# Editing a nanobody against a DUF2171 domain-containing protein

Target, a DUF2171 domain-containing protein from Novosphingobium ginsenosidimutans: MGGEPGQQGSLGEQIREHMRVVDAEGTQIGTVDSFENDQIKLTRSGSSDGEHHYLPIDRVAGIEGETIRLHETGQSVFGNNGS

Starting nanobody and first reference, numbered sequentially along the chain: QVQLVESGGGLVQAGGSLRLSCVVSGSGFTFITAGWYRQAPGKQRELVAAINSYDPLFYVDSVKGRFTISKDNAKKTVYLQMNSLKPEDTADYFCNLLARLGTLLQVWGQGTQVTVSS

This is the structural model for those sequences.
Amino acid sequence: MGGEPGQQGSLGEQIREHMRVVDAEGTQIGTVDSFENDQIKLTRSGSSDGEHHYLPIDRVAGIEGETIRLHETGQSVFGNNGS
Amino acid sequence: QVQLVESGGGLVQAGGSLRLSCVVSGSGFTFITAGWYRQAPGKQRELVAAINSYDPLFYVDSVKGRFTISKDNAKKTVYLQMNSLKPEDTADYFCNLLARLGTLLQVWGQGTQVTVSS
Repeated sequence: MGGEPGQQGSLGEQIREHMRVVDAEGTQIGTVDSFENDQIKLTRSGSSDGEHHYLPIDRVAGIEGETIRLHETGQSVFGNNGS
Repeated sequence: QVQLVESGGGLVQAGGSLRLSCVVSGSGFTFITAGWYRQAPGKQRELVAAINSYDPLFYVDSVKGRFTISKDNAKKTVYLQMNSLKPEDTADYFCNLLARLGTLLQVWGQGTQVTVSS
């Protein structure tokens, strides 16, 4: 598992093309296309609606190996929810 | 520059309580998100709770109503209050921090073991 205990690292170096993006409960919601300007761009082929989606870094709970985990679940991962 | 040290784990009887502490060392960083994860032997690591600068963001369903994540900014500490503990809560618990110190950083703690006996 990535993100070994006791480790620290730059997210710009850890977030790479092809990584899985999962919601808080581990359900895959997309695949990383790129990371720029503190946003994760998801591939269109990995999106349920066929569009590139952008996730600001404040949606991320953590990175574990090749997996990026968000802190939200379900449809709210793309929308709205932080007020 | 930024390190996390967890403490507060141990052996406790079912129905008991523990408070985990995650002390953040270092200065000059801007806090983004902290979380507690757990991993039991033979299981995948799971997110237990998450918090931003202001509010809890997530609790996994199995701990809702029993665990509370919180933050003390003055002490630079993130807590997980664990009440009504069950044997199923037995795991290594890991603190995670996302922060900005020039660049965006992720930091993991080394973990603290919680063992709940029946």

Every structure and ranking here is a computed view of the interface, and none is a laboratory measurement.

## F58N and Q106T

Problem: What happens when the binder takes F58N in CDR2 and Q106T in CDR3?

Solution: The variant ranks far lower. In the reference, F58 rests on target A24, E25 and T73, while Q106 contacts target L11 and I63 and hydrogen-bonds to the backbone of G9 and I63. With both shortened, the binder cannot be placed reliably, and neither edit can be blamed alone.

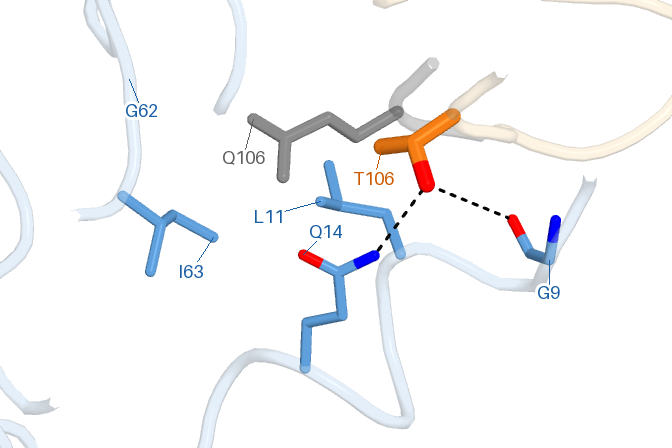
Q106T, with the old side chain gray, the new one orange, and target G9, L11 and I63 blue. Only one of the repeated predictions is pictured each time, with dashes for its possible hydrogen bonds; the text follows the consensus of the predictions, so the two can differ.

## T33W

Problem: How does T33W, in the binder's CDR1, compare with the start?

Solution: It ranks far lower. T33 only grazes target D58, V60 and H71, and the tryptophan variant has no dependable pose. Light contact need not mean spare room: the large indole ring probably does not fit.

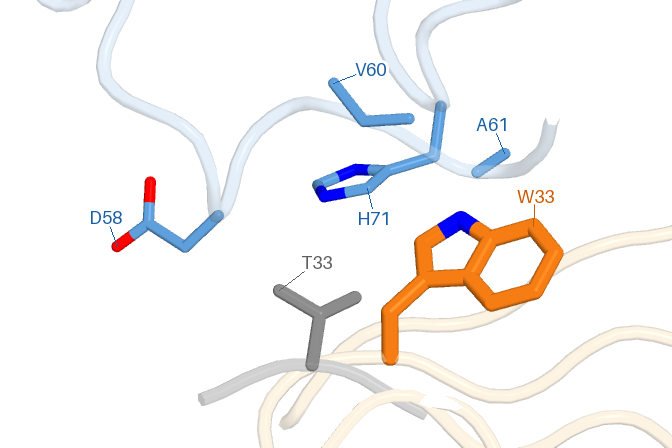
T33W beside target D58, V60, A61 and H71.

## L98K

Problem: L98K puts a positive charge in the binder's CDR3. Where does it rank?

Solution: Far lower than the reference. L98 lies against target L11, V60 and A61, whereas lysine yields no convincing complex. Burying a charge among these nonpolar residues would likely cost its hydration with little in return.

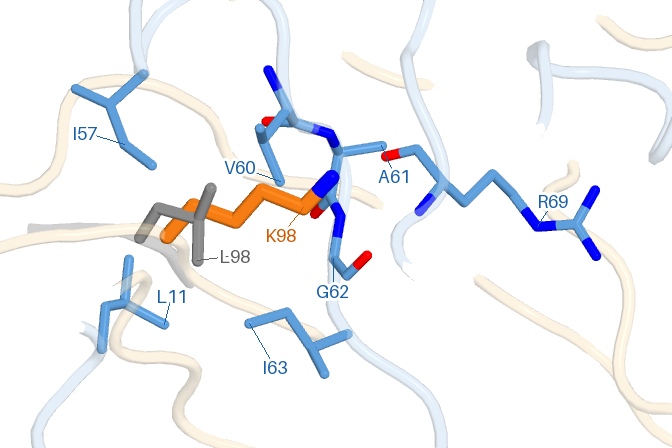
L98K laid onto the reference pose, near target L11, V60 and A61.

## L105E

Problem: What does a negative charge do in the binder's CDR3, as L105E?

Solution: The ranking is about unchanged, so the start remains the reference. L105 leans on target Q8. Glutamate instead hydrogen-bonds to Q8 and to the backbone of target S10, which it also rests against, and binder F58 gains contact with target H71. This polar stretch seems to accept hydrogen bonding in place of nonpolar packing.

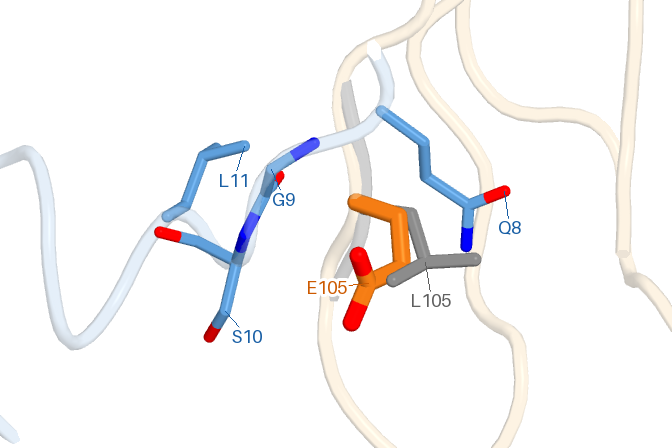
L105E alongside target Q8, G9 and S10.

## Q106S

Problem: How does the binder fare with Q106S in CDR3?

Solution: It ranks higher and becomes the reference. Serine keeps the backbone hydrogen bond with target G9 but gives up glutamine's contacts with target L11 and I63.

In the binder's framework, Y37 moves its hydrogen bonding from the backbone of target A61 and G62 to that of I63. Binder R45 now bonds to the backbone of target G3, and the backbone of binder L47 to target E64, while binder I32 leaves target D58. These rearrangements may explain the gain better than anything serine itself touches.

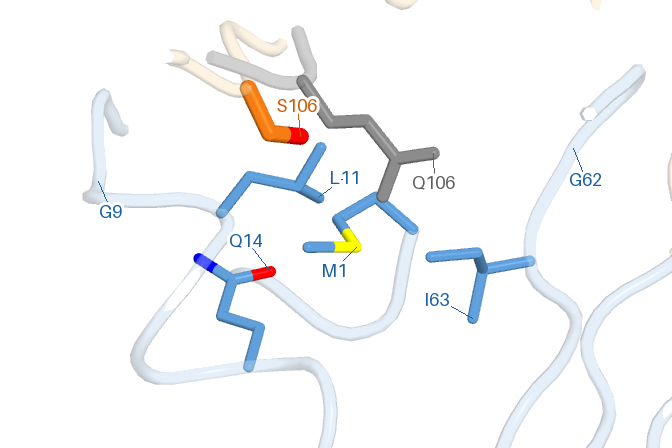
Q106S with target G9, L11, Q14 and I63.

## T33N

Problem: With S106 in place, what follows from T33N in the binder's CDR1?

Solution: This variant ranks far lower. T33 now brushes target V60 and A61, and with asparagine the predicted arrangement becomes uncertain. A longer, more polar side chain may be a poor match for those nonpolar neighbours.

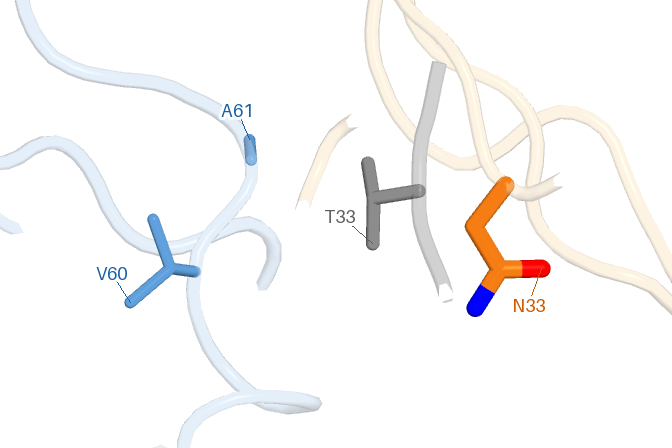
T33N superimposed on the reference pose, by target V60 and A61.

## P56V

Problem: P56V replaces a proline in the binder's CDR2. What is the effect?

Solution: The variant ranks about level and is not carried forward. P56 has no consistent partner, while valine contacts target H71 and bonds to it through its own backbone. Binder I32 and N52 gain contacts with target D58, and binder L47 with target R69. However, binder L57 loses H71, so the change may amount to a trade.

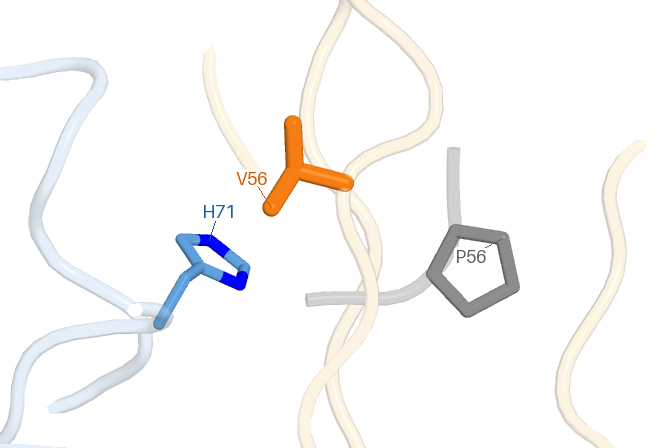
P56V near target H71, with the old binder laid onto the new pose.

## T33W with S106

Problem: How does T33W rank in a binder that carries S106?

Solution: Far lower, as it does with Q106. Threonine's faint contact with target V60 and A61 gives way to an unresolved complex, suggesting that the rearranged interface still lacks room for tryptophan.

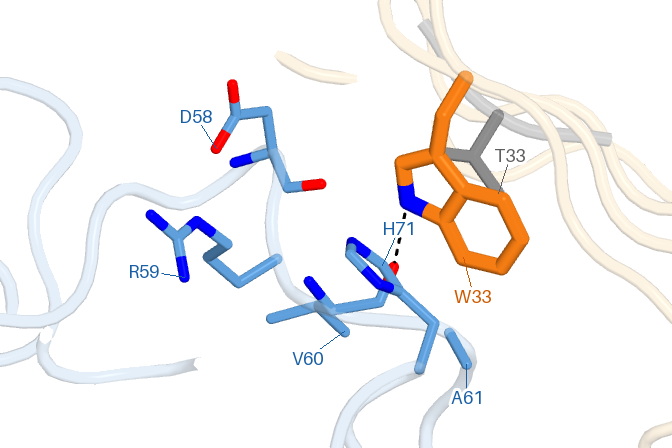
T33W among target D58, R59, V60, A61 and H71.

## I32Y

Problem: What comes of an aromatic ring in the binder's CDR1, as I32Y?

Solution: The design ranks much lower. I32 sits against target I57, a pairing of aliphatic side chains, and the tyrosine variant finds no reliable placement. Its longer, rigid ring may be hard to accommodate there.

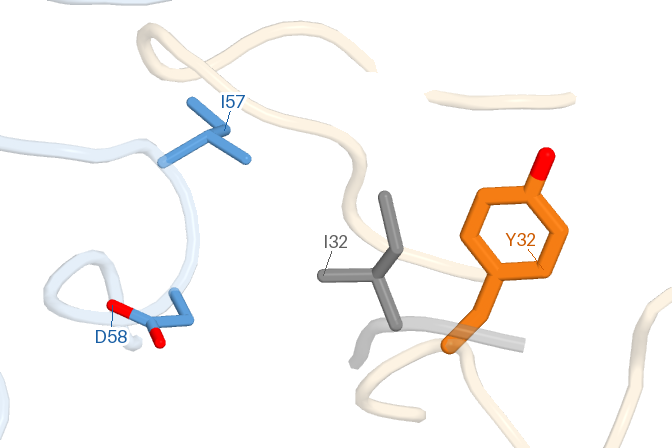
I32Y overlaid on the reference pose, next to target I57 and D58.

## V107A

Problem: V107A trims a side chain in the binder's CDR3. How does the ranking respond?

Solution: The variant ranks far lower. V107 rests on target Q8, and alanine leaves the pose in doubt. Its binder neighbours S106 and W108 pair with the target's backbone, so valine may help both by packing and by favoring an extended strand.

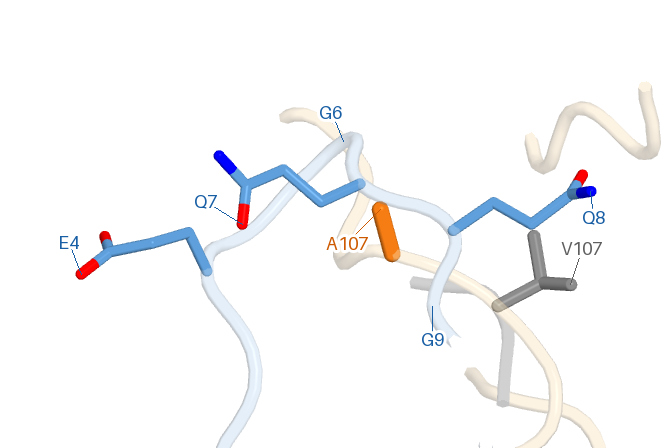
V107A placed on the reference pose, with target Q7, Q8 and G9.

## I32T and L104S

Problem: Where does the binder land with I32T in CDR1 and L104S in CDR3?

Solution: It ranks far lower, with no trustworthy pose. In the reference, I32 meets target I57, while L104 nestles against target L11, F35, D38 and I57 and pairs with the backbone of L11. Smaller polar residues plausibly give up much of that hydrophobic contact, though each edit's share is unknown.

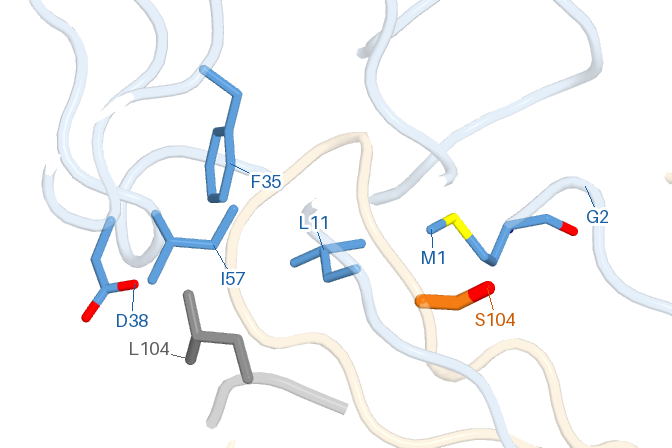
L104S on the reference pose, facing target L11, F35, D38 and I57.

## F58E and L104R

Problem: What if the binder gains two charges, F58E in CDR2 and L104R in CDR3?

Solution: The pair ranks far lower, and no clear complex emerges. F58 covers target A24, A61 and R69, and L104 occupies the patch around target L11 and I57. Target R69 and D38 might look like partners for the new charges, but the nonpolar packing at one or both sites probably matters more.

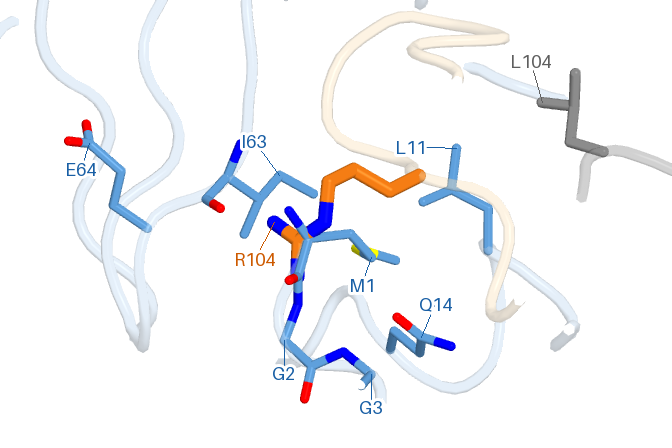
L104R laid onto the reference pose, with target L11, Q14, I63 and E64.

## T33S

Problem: T33S removes a methyl group from the binder's CDR1. How does it compare?

Solution: It ranks lower. Where threonine lightly touches target V60 and A61, serine hydrogen-bonds to the V60 backbone, and the binder shifts. Binder Y37, F58 and L98 gain contacts with target R69, H71 and V60, respectively, but binder V2, Y37 and R45 lose their hydrogen bonds to target Q8, I63 and G3. The gains apparently do not repay those framework losses.

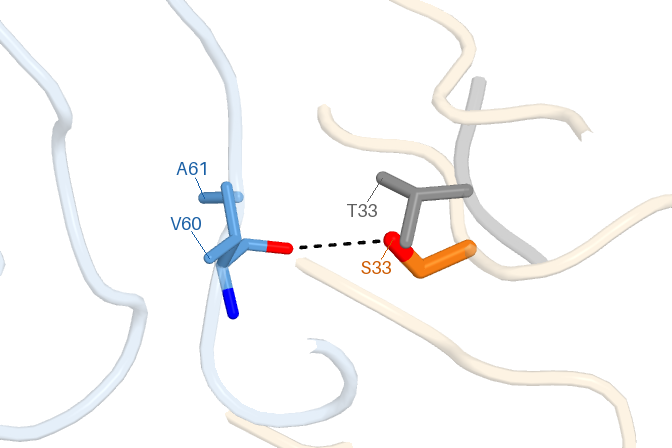
T33S next to target V60 and A61.

## V107N

Problem: What does an amide side chain do in the binder's CDR3, as V107N?

Solution: This design ranks much lower. Valine lies against target Q8, and although asparagine could in principle hydrogen-bond there, no dependable pose results. Together with V107A, this suggests a preference for a branched, nonpolar, strand-forming residue.

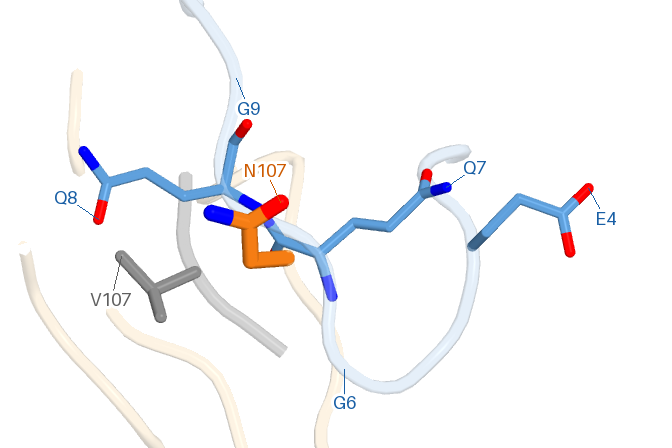
V107N superimposed on the reference pose, along target Q7, Q8 and G9.

## L98A and R100K

Problem: How do L98A and R100K, both in the binder's CDR3, fare together?

Solution: They rank far lower and leave the binder's position unsettled. In the reference, L98 contacts target L11 and R100 forms a salt bridge with target D38. Alanine removes nonpolar bulk, and lysine keeps the charge but changes its reach and geometry. Either could be responsible.

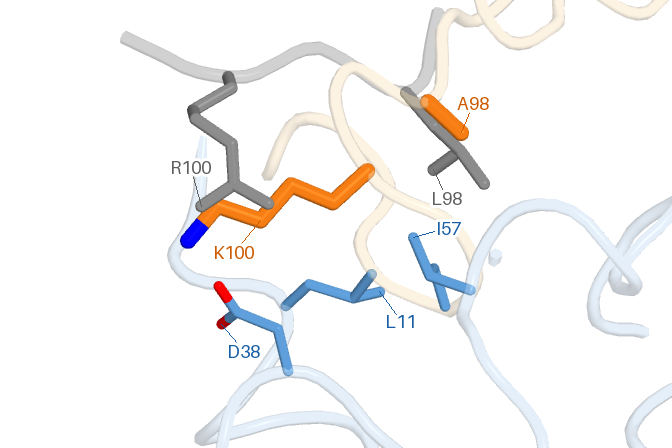
L98A and R100K on the reference pose, with target L11, D38 and I57.

## L98I and S106M

Problem: What is the result of L98I with S106M in the binder's CDR3?

Solution: The variant ranks higher, and both edits pass into the new reference. M106 keeps serine's backbone bond with target G9 and adds packing against target L11, Q14 and I63. I98 only skims target L11 and V60, where leucine sat firmly on L11, and binder L104 loses target F35. Methionine's flexible, nonpolar chain is a plausible source of the gain, but no variant separates the edits.

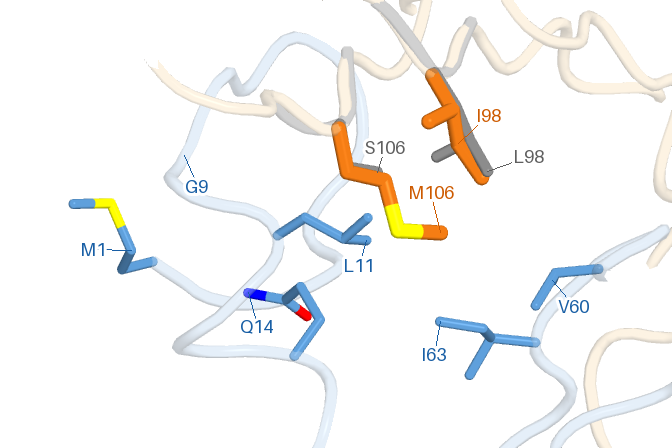
S106M and L98I with target G9, L11, Q14, V60 and I63.

## F58Y and L104D

Problem: On this reference, how do binder edits F58Y in CDR2 and L104D in CDR3 rank?

Solution: Far lower, with no credible placement. Tyrosine adds a hydroxyl to the ring that meets target A24, A61 and R69. Aspartate replaces a leucine lying against target L11, I57 and the acidic D38. Charge burial and repulsion could explain the drop, though a cost from tyrosine cannot be excluded.

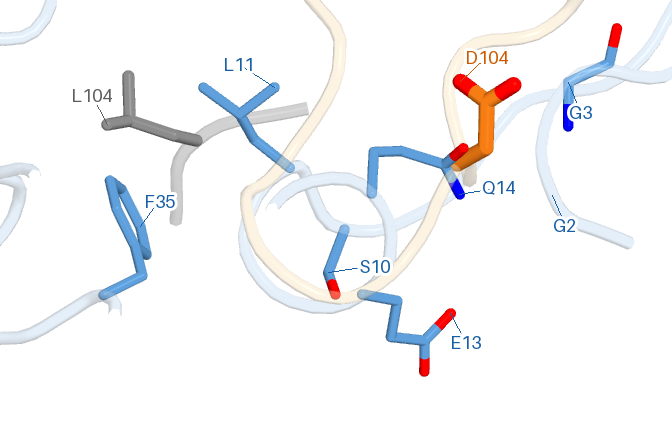
L104D overlaid on the reference pose, near target S10, L11, E13 and F35.

## I32S and F58D

Problem: What happens with I32S in the binder's CDR1 and F58D in CDR2?

Solution: The variant ranks far lower. S32 contacts target D58, where isoleucine only grazed target I57, and binder T33 and N52 pick up target H71. The new aspartate, however, has no lasting contact, so phenylalanine's packing against target A24, A61 and R69 disappears. That loss may outweigh the gains, although the two edits are not tested apart.

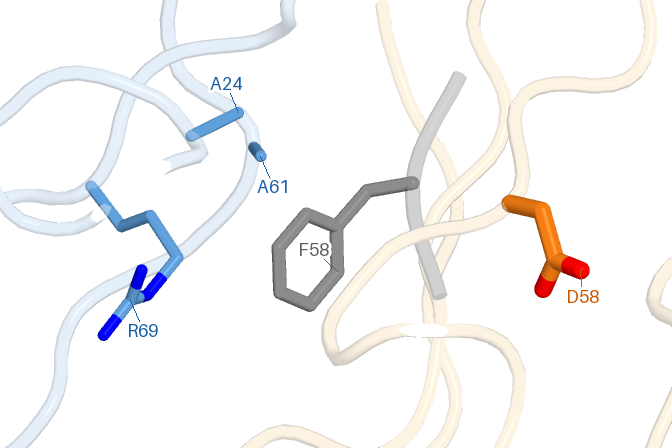
F58D opposite target A24, A61 and R69.

## L57K and L105I

Problem: How does the binder respond to L57K in CDR2 and L105I in CDR3?

Solution: It ranks about the same, and neither edit is kept. K57 touches target H71 more lightly than leucine does, while I105 preserves the contact with target Q8. Binder I32 gains target D58, and binder T33 contacts target A61 and bonds to the backbone of V60. These changes appear to be minor or to balance out.

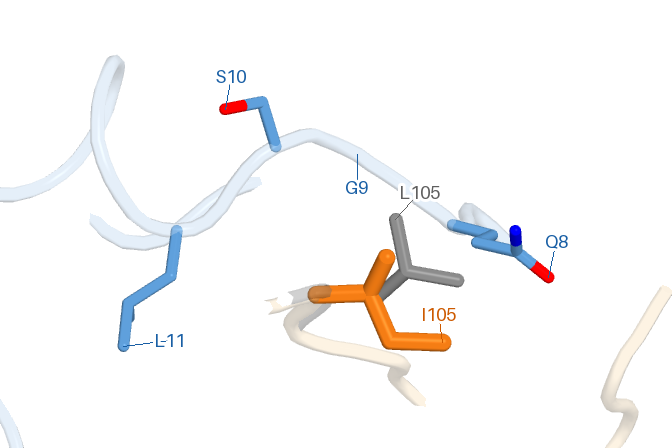
L105I beside target Q8, G9 and S10.

## The resulting design

The best design carries L98I and Q106M relative to the start, ranks far higher than it, and has a confidently predicted interface.

Its sequence: QVQLVESGGGLVQAGGSLRLSCVVSGSGFTFITAGWYRQAPGKQRELVAAINSYDPLFYVDSVKGRFTISKDNAKKTVYLQMNSLKPEDTADYFCNLIARLGTLLMVWGQGTQVTVSS

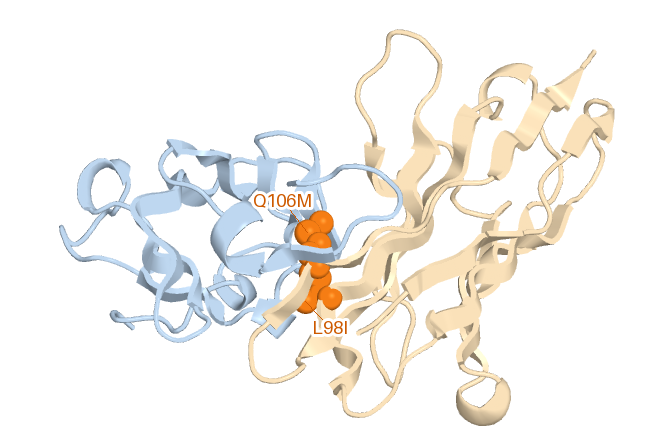
The whole complex, with the target pale blue, the binder pale orange, and the L98I and Q106M side chains as orange spheres.

## What this target wants

The predictions favor a binder whose L104, M106, W108 and G109 pair backbone to backbone with the target's stretch from G6 to L11. Along that segment they favor nonpolar side chains: leucine at 104 against target L11 and I57, valine at 107 against target Q8, and methionine at 106 against target L11, Q14 and I63, accompanied by isoleucine at binder position 98.

Around this core, the best-ranked design keeps aromatic F58 over target A24, A61 and R69, positive R100 beside target D38, and framework hydrogen bonds from Y37, R45 and L47. Binder positions 56, 57 and 105 appear to tolerate the changes tried.

The predictions disfavor lysine at binder position 98, tyrosine at 32, and every replacement tried for T33 or V107. Polar or charged residues at 58 and 104 also look best avoided, although that evidence comes only from paired edits.